# Minibinder substitutions against a Lactococcus DUF1934 domain-containing protein

The starting design, a 70-residue minibinder, lays its first helix across the strands of a DUF1934 domain-containing protein from Lactococcus.

Target sequence: MEIIIRNRIVIDGQEEFIRETFEGDVKKLGNKIALYYKNAEEEKVLIKFDDKELSMTRYAEKPVVMRFHKGLPTHTLYEGLGRLEILTDGFHMNEELKHVKLKYRLAQNDIPIGEYRMRIDWKMS

Starting design: NERMRRVVIAVLVALEPFAPMELSVERKIDPKTGRPYYVLSFSFRSNDSDSDDDDGVTTQTLRFRVPIPQ

The two are predicted to dock like this:
Amino acid sequence: MEIIIRNRIVIDGQEEFIRETFEGDVKKLGNKIALYYKNAEEEKVLIKFDDKELSMTRYAEKPVVMRFHKGLPTHTLYEGLGRLEILTDGFHMNEELKHVKLKYRLAQNDIPIGEYRMRIDWKMS
Amino acid sequence: NERMRRVVIAVLVALEPFAPMELSVERKIDPKTGRPYYVLSFSFRSNDSDSDDDDGVTTQTLRFRVPIPQ
């Protein structure tokens, strides 16, 4: 099973792009899809989603969790970084075509930090 | 430098599904304007098999410019 993650990042009008393919597994858990893989540092990553929300957990020494919700702001606490607000402006999941796409923005104290377009695809290798 | 802090935060969040990253900072002079700026380079290992289909472990680097106030 291949899991392909793309993220397009815009900060201060400067754009960068990240793409990586992982070998992993996909499972259906009730009404959610769960993707499991290891990153290049051998850390486990779990991505779970349905048609409204997505969560990402990276199992480092201290697990890191990010949440995205189609209709509600979410937040992330990184030690030393303070509270970050995530606004998800686009959320499209297609189980038949095997992708989920997010458009989101970060802010802190109402100051914009960055804009992102992330796409996750899963397929048989 | 608050602009640098915001760039670091933005990149850390973008890299969450990927590996941990290394940050380096280089001071440069824009040859057209003569003004100094920082280049922040974020490097991380990735399993990108897209181009050559080798063992798939490469280093990806993202770079952002941050102006130095004058």

The helix and the following loop meet a largely hydrophobic surface, while the binder's third strand runs along target residues Gln14 to Arg19, making backbone hydrogen bonds. All structures and effects described here are computed, not measured. Each trial modifies the best design so far, called the parent sequence.

## 1. S49G

Binder loop residue Ser49 only grazes target Thr21. The predicted effect of S49G is neutral for binding, and the parent sequence stays. Glycine makes no lasting contact, and binder Glu16 loses its backbone hydrogen bond to target Arg58 without evident cost.

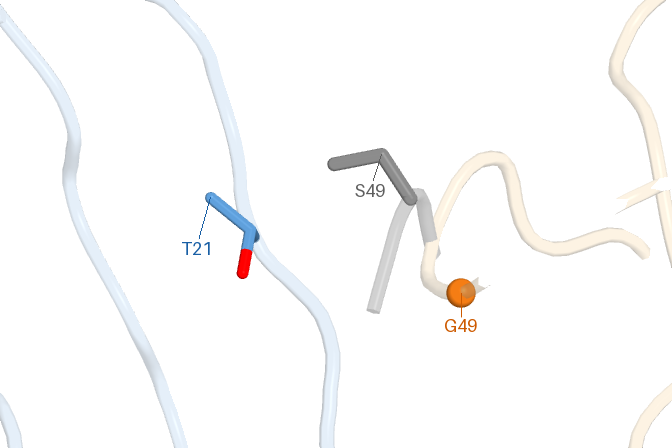
S49G beside target Thr21, with the old side chain gray, the new one orange and target residues blue. Only one of the repeated predictions is pictured each time, with dashes for its possible hydrogen bonds; a bond that most other predictions lack is treated as absent in the text.

## 2. L12K

Leu12, on the binder's helix, lightly brushes target Tyr78 and Leu81. The model says L12K strengthens the interface, and it enters the parent sequence. Lysine packs against both residues, probably using its hydrocarbon stem while the charged tip stays in water.

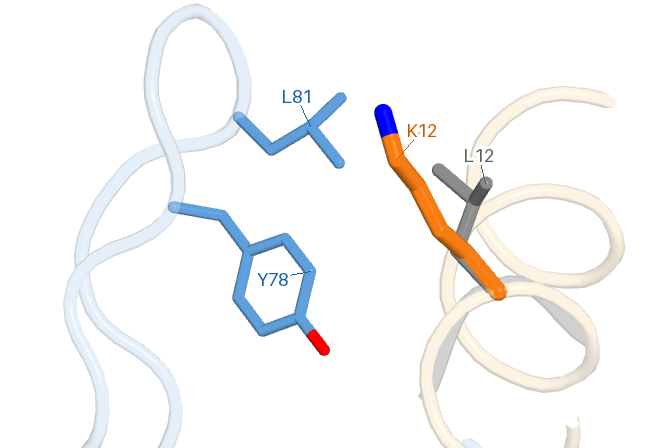
L12K with target Tyr78 and Leu81.

## 3. A14P

Binder Ala14 rests against target Ile9 and Tyr116, and its backbone hydrogen-bonds to target Asn7. After A14P, the modelled interface is far less stable, so the substitution is dropped. No reliable pose emerges. Proline lacks an amide hydrogen and likely distorts the helix where it lies close to the target.

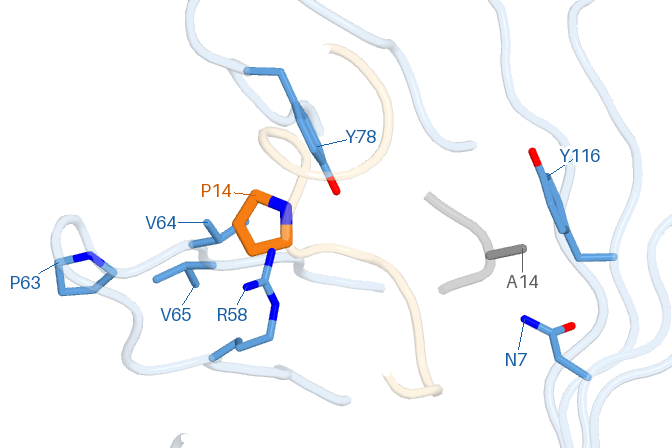
A14P laid onto the earlier design's pose, with target residues including Asn7, Arg58 and Tyr116.

## 4. L62Y

Leu62, on the binder's third strand, contacts target Glu16 and Ile18. In the prediction, L62Y seems to hurt binding and is not kept. Tyrosine hydrogen-bonds to target Glu20 and the Arg19 backbone, but the binder's helix loses contact with target Ile113. The larger ring may shift how the whole binder sits.

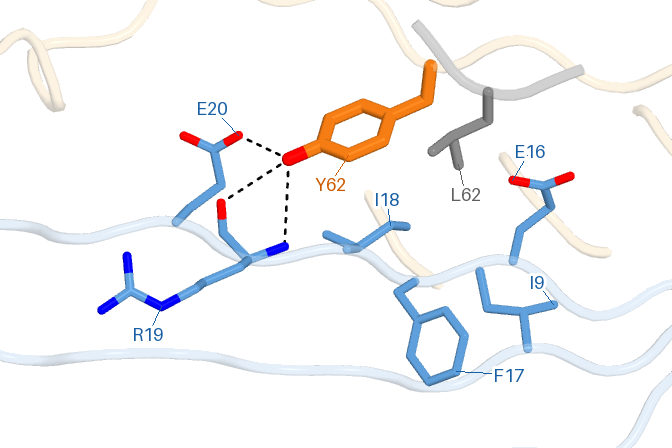
L62Y with target residues including Glu16, Ile18, Arg19 and Glu20.

## 5. E16L+L62I

Binder Glu16 forms a salt bridge with target Arg58, hydrogen-bonds to Tyr78 and lies against Val64 and Met66. Binder Leu62 touches target Glu16 and Ile18. Carrying E16L+L62I, the computed complex appears more stable than the parent sequence, and both substitutions are adopted.

Leu16 packs against target Met56, Val64 and Met66, with a backbone hydrogen bond to Arg58, while Ile62 keeps leucine's contacts. This greasy patch plausibly prefers a hydrocarbon to a carboxylate, although neither substitution is tested alone.

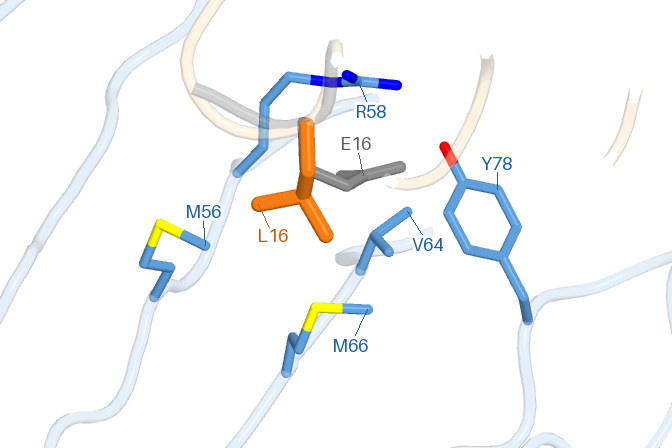
E16L with target Met56, Arg58, Val64, Met66 and Tyr78.

## 6. S49G

In the current parent sequence, binder Ser49 has no persistent target contact. S49G is expected to leave binding unchanged and is set aside. Glycine also stays clear of the target.

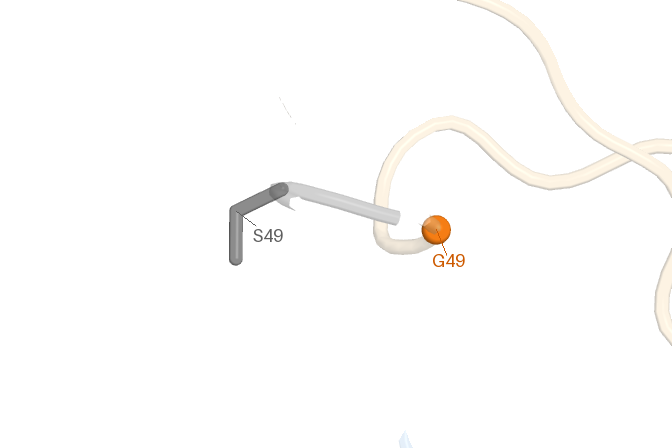
S49G with the old binder laid onto the new pose and no target residue close enough to draw.

## 7. P20N+N47K

Binder Pro20 touches target Glu41 and Glu43. Binder Asn47 touches target Ala40 and makes a backbone hydrogen bond to Glu20. The computed effect of P20N+N47K is neutral, so neither is retained. Asn20 hydrogen-bonds to target Glu41 and Arg58, and Lys47 adds a salt bridge to target Glu42. Competition from water may cancel the benefit of these loop contacts.

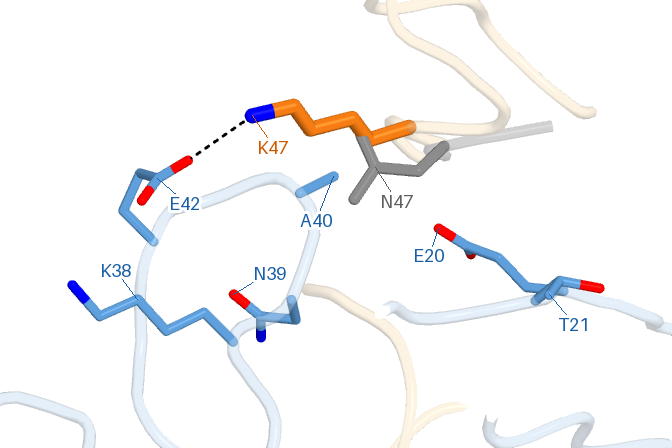
N47K with target residues including Glu20, Ala40 and Glu42.

## 8. D48Q

Binder loop residue Asp48 has no regular partner on the target. The model says D48Q leaves the interface about as strong, and the parent sequence stands. Glutamine reaches the backbone of target Arg19, while binder Pro20 loses target Glu43. Both contacts are probably peripheral.

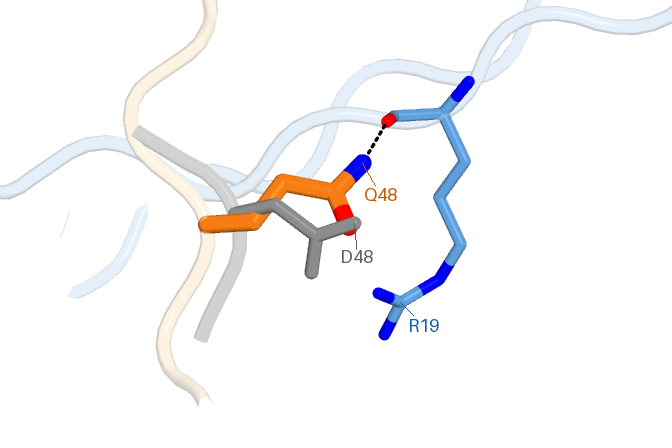
D48Q with target Arg19.

## 9. I9N

Ile9, on the binder's helix, nestles among target Leu81, Leu84 and Ile113. The predicted interface after I9N is less stable, and isoleucine stays. Asparagine touches only Leu81, and binder Arg5 loses its hydrogen bond to target Gln108. A polar amide likely fills this hydrophobic cluster poorly.

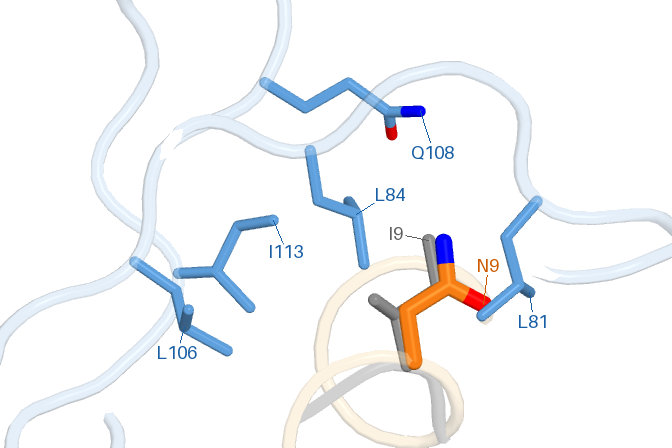
I9N with target residues including Leu81, Leu84 and Ile113.

## 10. L16P

Binder Leu16 contacts target Met56, Val64 and Met66, and its backbone bonds to Arg58. As modelled, L16P seems to hurt binding and is discarded. Proline gives up those contacts and merely skims target Glu20 and Tyr37. It probably both underfills the patch and strains the end of the helix.

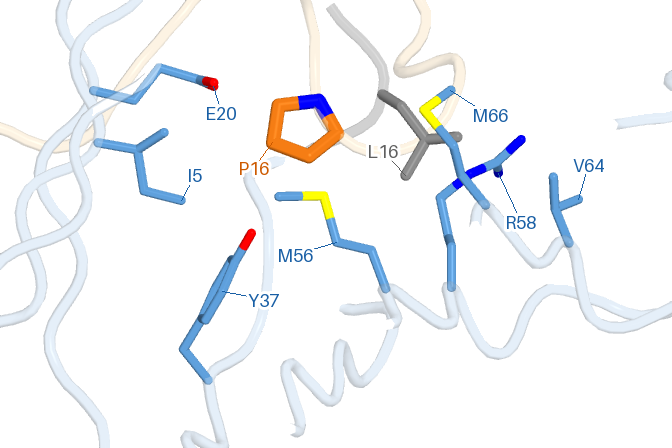
L16P with target residues including Met56, Arg58, Val64 and Met66.

## 11. L15D

Leu15, on the binder's helix, leans on target Ile18. Carrying L15D, the predicted complex appears far less stable than the parent sequence, which is kept. The model cannot place the variant with confidence. Losing one contact hardly explains this, so leucine may also support the binder's fold, or the charge may be costly to bury.

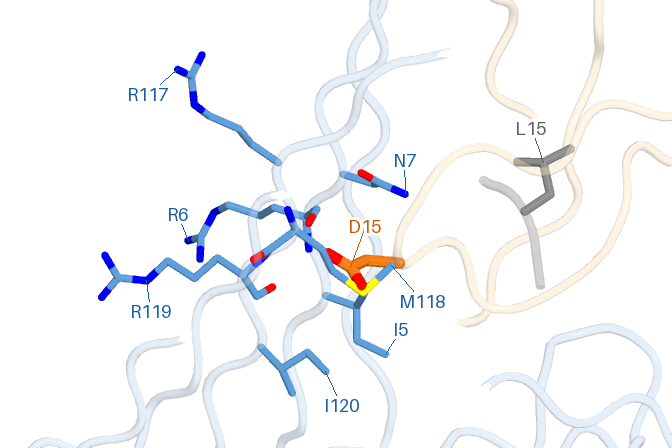
L15D laid onto the earlier design's pose, with target residues including Ile5, Asn7 and Met118.

## 12. D48E+F64R

Binder Asp48 lacks a lasting contact, while binder Phe64 covers target Ile9, Ile11, Gln14 and Glu16. D48E+F64R is expected to weaken binding and is not adopted.

Glu48 touches target Glu20. Arg64 gains a salt bridge to target Glu16 but leaves Ile9, and binder Arg63 and Arg65 lose their backbone bonds to the target. Disturbed strand pairing is a plausible cause, though the pair's effects cannot be separated.

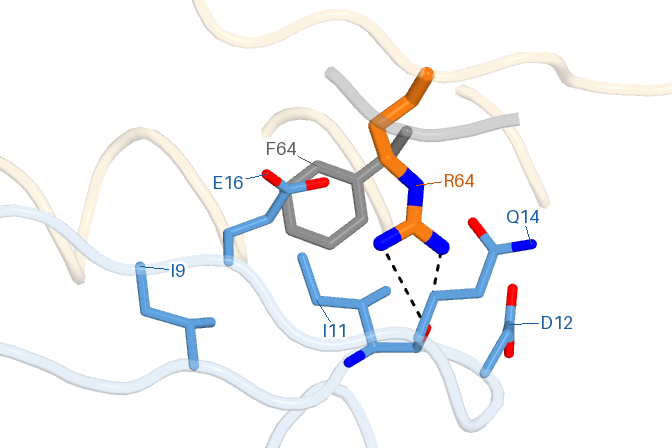
F64R with target residues including Ile9, Ile11, Gln14 and Glu16.

## 13. F44Y

Phe44, on the binder's second strand, meets target Ile18. The predicted effect of F44Y is unfavorable for binding, so phenylalanine remains. Tyrosine also touches target Glu20, but hydrogen bonds from binder Ala14 to target Asn7 and from binder Gln60 to target Arg19 disappear. The hydroxyl may crowd a snug site.

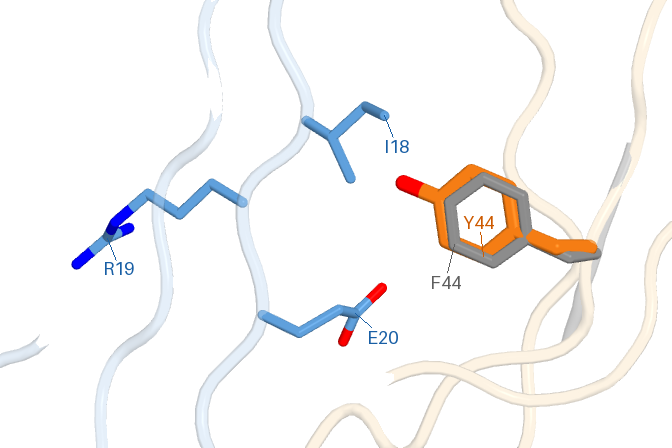
F44Y with target Ile18, Arg19 and Glu20.

## 14. R65Y

Binder Arg65 hydrogen-bonds to target Gln14 through its backbone. The model says R65Y leaves the interface intact, and it is not carried forward. Tyrosine keeps the bond and adds packing against Gln14, suggesting that the backbone matters more here than the side chain.

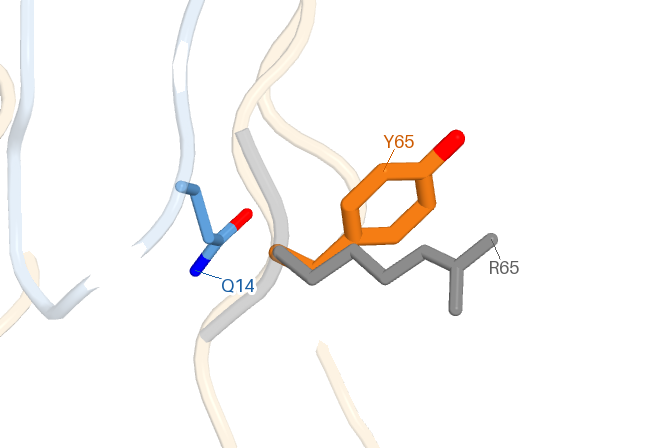
R65Y with target Gln14.

## 15. P17E

Binder Pro17, just past the helix, sits against target Ile5, Met56 and Met118, with a backbone hydrogen bond to Tyr37. After P17E, the computed interface is much less stable, and proline is retained. Glutamate only brushes target Asn39, and neighboring binder Ala14 and Phe18 lose contacts too. Proline likely both shapes the turn and fills a pocket unsuited to charge.

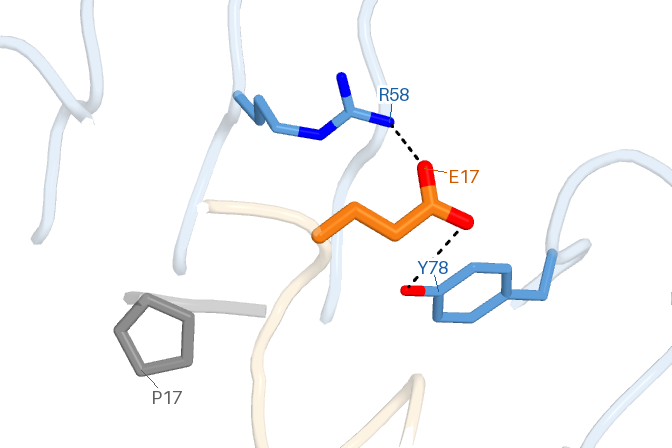
P17E with the old binder laid onto the new pose, alongside target Arg58 and Tyr78.

## 16. L16D+I62Y

Binder Leu16 occupies the patch formed by target Met56, Val64 and Met66, and binder Ile62 contacts target Glu16 and Ile18. In the prediction, L16D+I62Y seems to hurt binding severely, and both are dropped.

Asp16 forms a salt bridge with target Arg58 but abandons the patch. Tyr62 repeats its hydrogen bonds from trial 4, and the helix again loses contact with target Ile113. Both substitutions may contribute, since tyrosine is unfavorable alone in that earlier background.

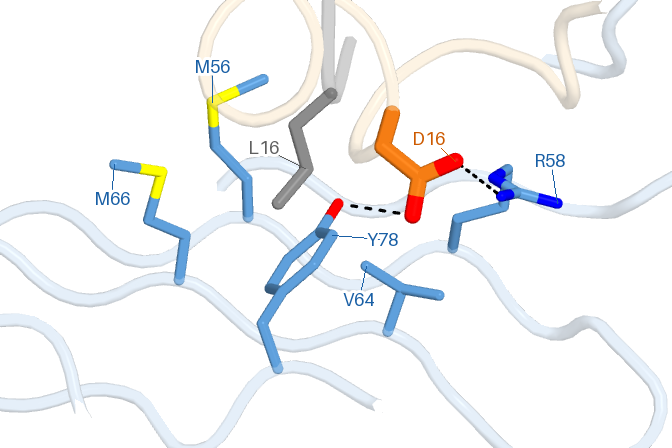
L16D with target Met56, Arg58, Val64, Met66 and Tyr78.

## 17. V13L

Val13, on the binder's helix, touches target Met66 and Leu106. Carrying V13L, the modelled complex appears as stable as the parent sequence, which stays. Leucine additionally reaches target Tyr78 and Leu84, but binder Arg6 and Ile9 lose target Ile113. Gains and losses may balance.

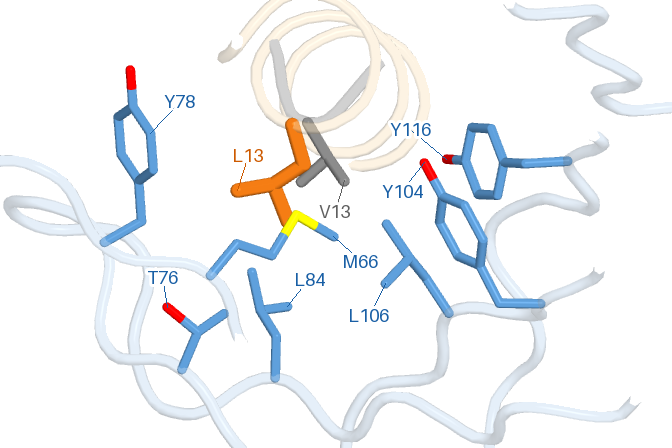
V13L with target residues including Met66, Tyr78, Leu84 and Leu106.

## 18. R45H+F64H

Binder Arg45 forms a salt bridge with target Glu41, and binder Phe64 spans target Ile9, Ile11, Gln14 and Glu16. R45H+F64H is expected to weaken binding greatly and is rejected.

His45 replaces the salt bridge with a hydrogen bond. His64 retains only target Ile11 and Gln14, and binder Arg63 again loses its backbone bond to target Glu16. Weaker charge pairing, reduced hydrophobic cover or both could be responsible.

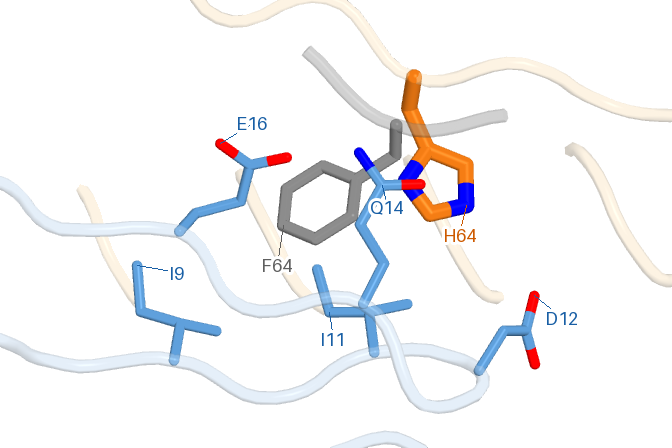
F64H with target residues including Ile9, Ile11, Gln14 and Glu16.

## 19. M21P

Binder Met21 lies in the loop after the helix and has no sustained target contact. The predicted effect of M21P is favorable for binding, and it joins the parent sequence. Proline makes no steady contact either, and binder Pro20 leaves target Glu41 and Glu43. The contacts do not explain the gain, though proline may stiffen the loop in a useful shape.

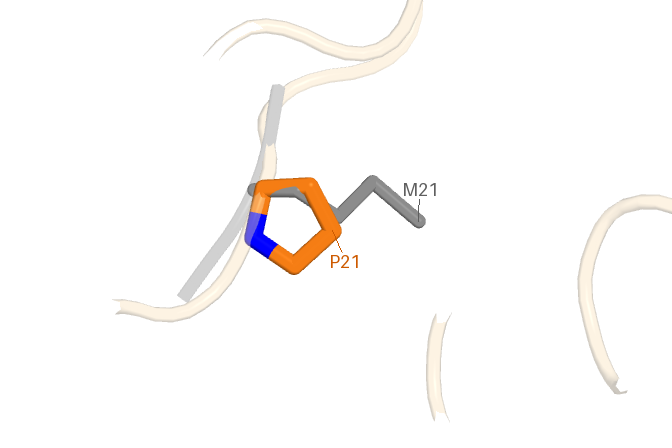
M21P, with no target residue close enough to draw.

## The resulting design

The best design carries L12K+E16L+M21P+L62I. Its interface is confidently modelled, and its predicted binding is far better than the starting design's.

Final sequence: NERMRRVVIAVKVALLPFAPPELSVERKIDPKTGRPYYVLSFSFRSNDSDSDDDDGVTTQTIRFRVPIPQ

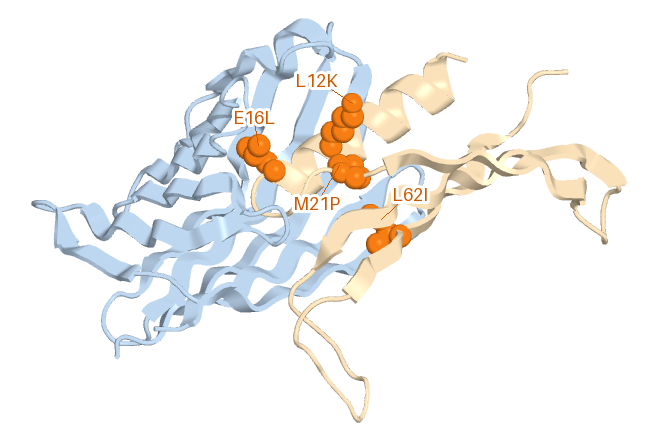
The final complex, with the target pale blue, the binder pale orange and side chains that differ from the start as orange spheres.

## What the target wants from a binder

The predictions favor hydrophobic side chains along the binder's helix and the turn after it: Ile9 against target Leu81, Leu84 and Ile113, Leu15 against Ile18, Leu16 against Met56, Val64 and Met66, and Pro17 against Ile5, Met56 and Met118. Binder position 13 accepts valine or leucine, and Ala14 sits close against target Ile9 and Tyr116. Lysine is preferred to leucine at binder position 12, and proline to methionine at 21.

On the binder's strands, the predictions favor Phe44 and an aliphatic residue at 62, both against target Ile18. They also support keeping the backbone pairing with target Gln14 and Glu16, along with binder Phe64 and Arg45, although those two are only changed in paired substitutions.

The modelled results argue against proline at binder positions 14 and 16, polar or acidic replacements at 9, 15 and 17, probably acids at 16, and tyrosine at 44 or 62. The changes tried at 20, 47, 48, 49 and 65 bring no predicted gain, and added hydrogen bonds or salt bridges do not appear to repay lost hydrophobic packing.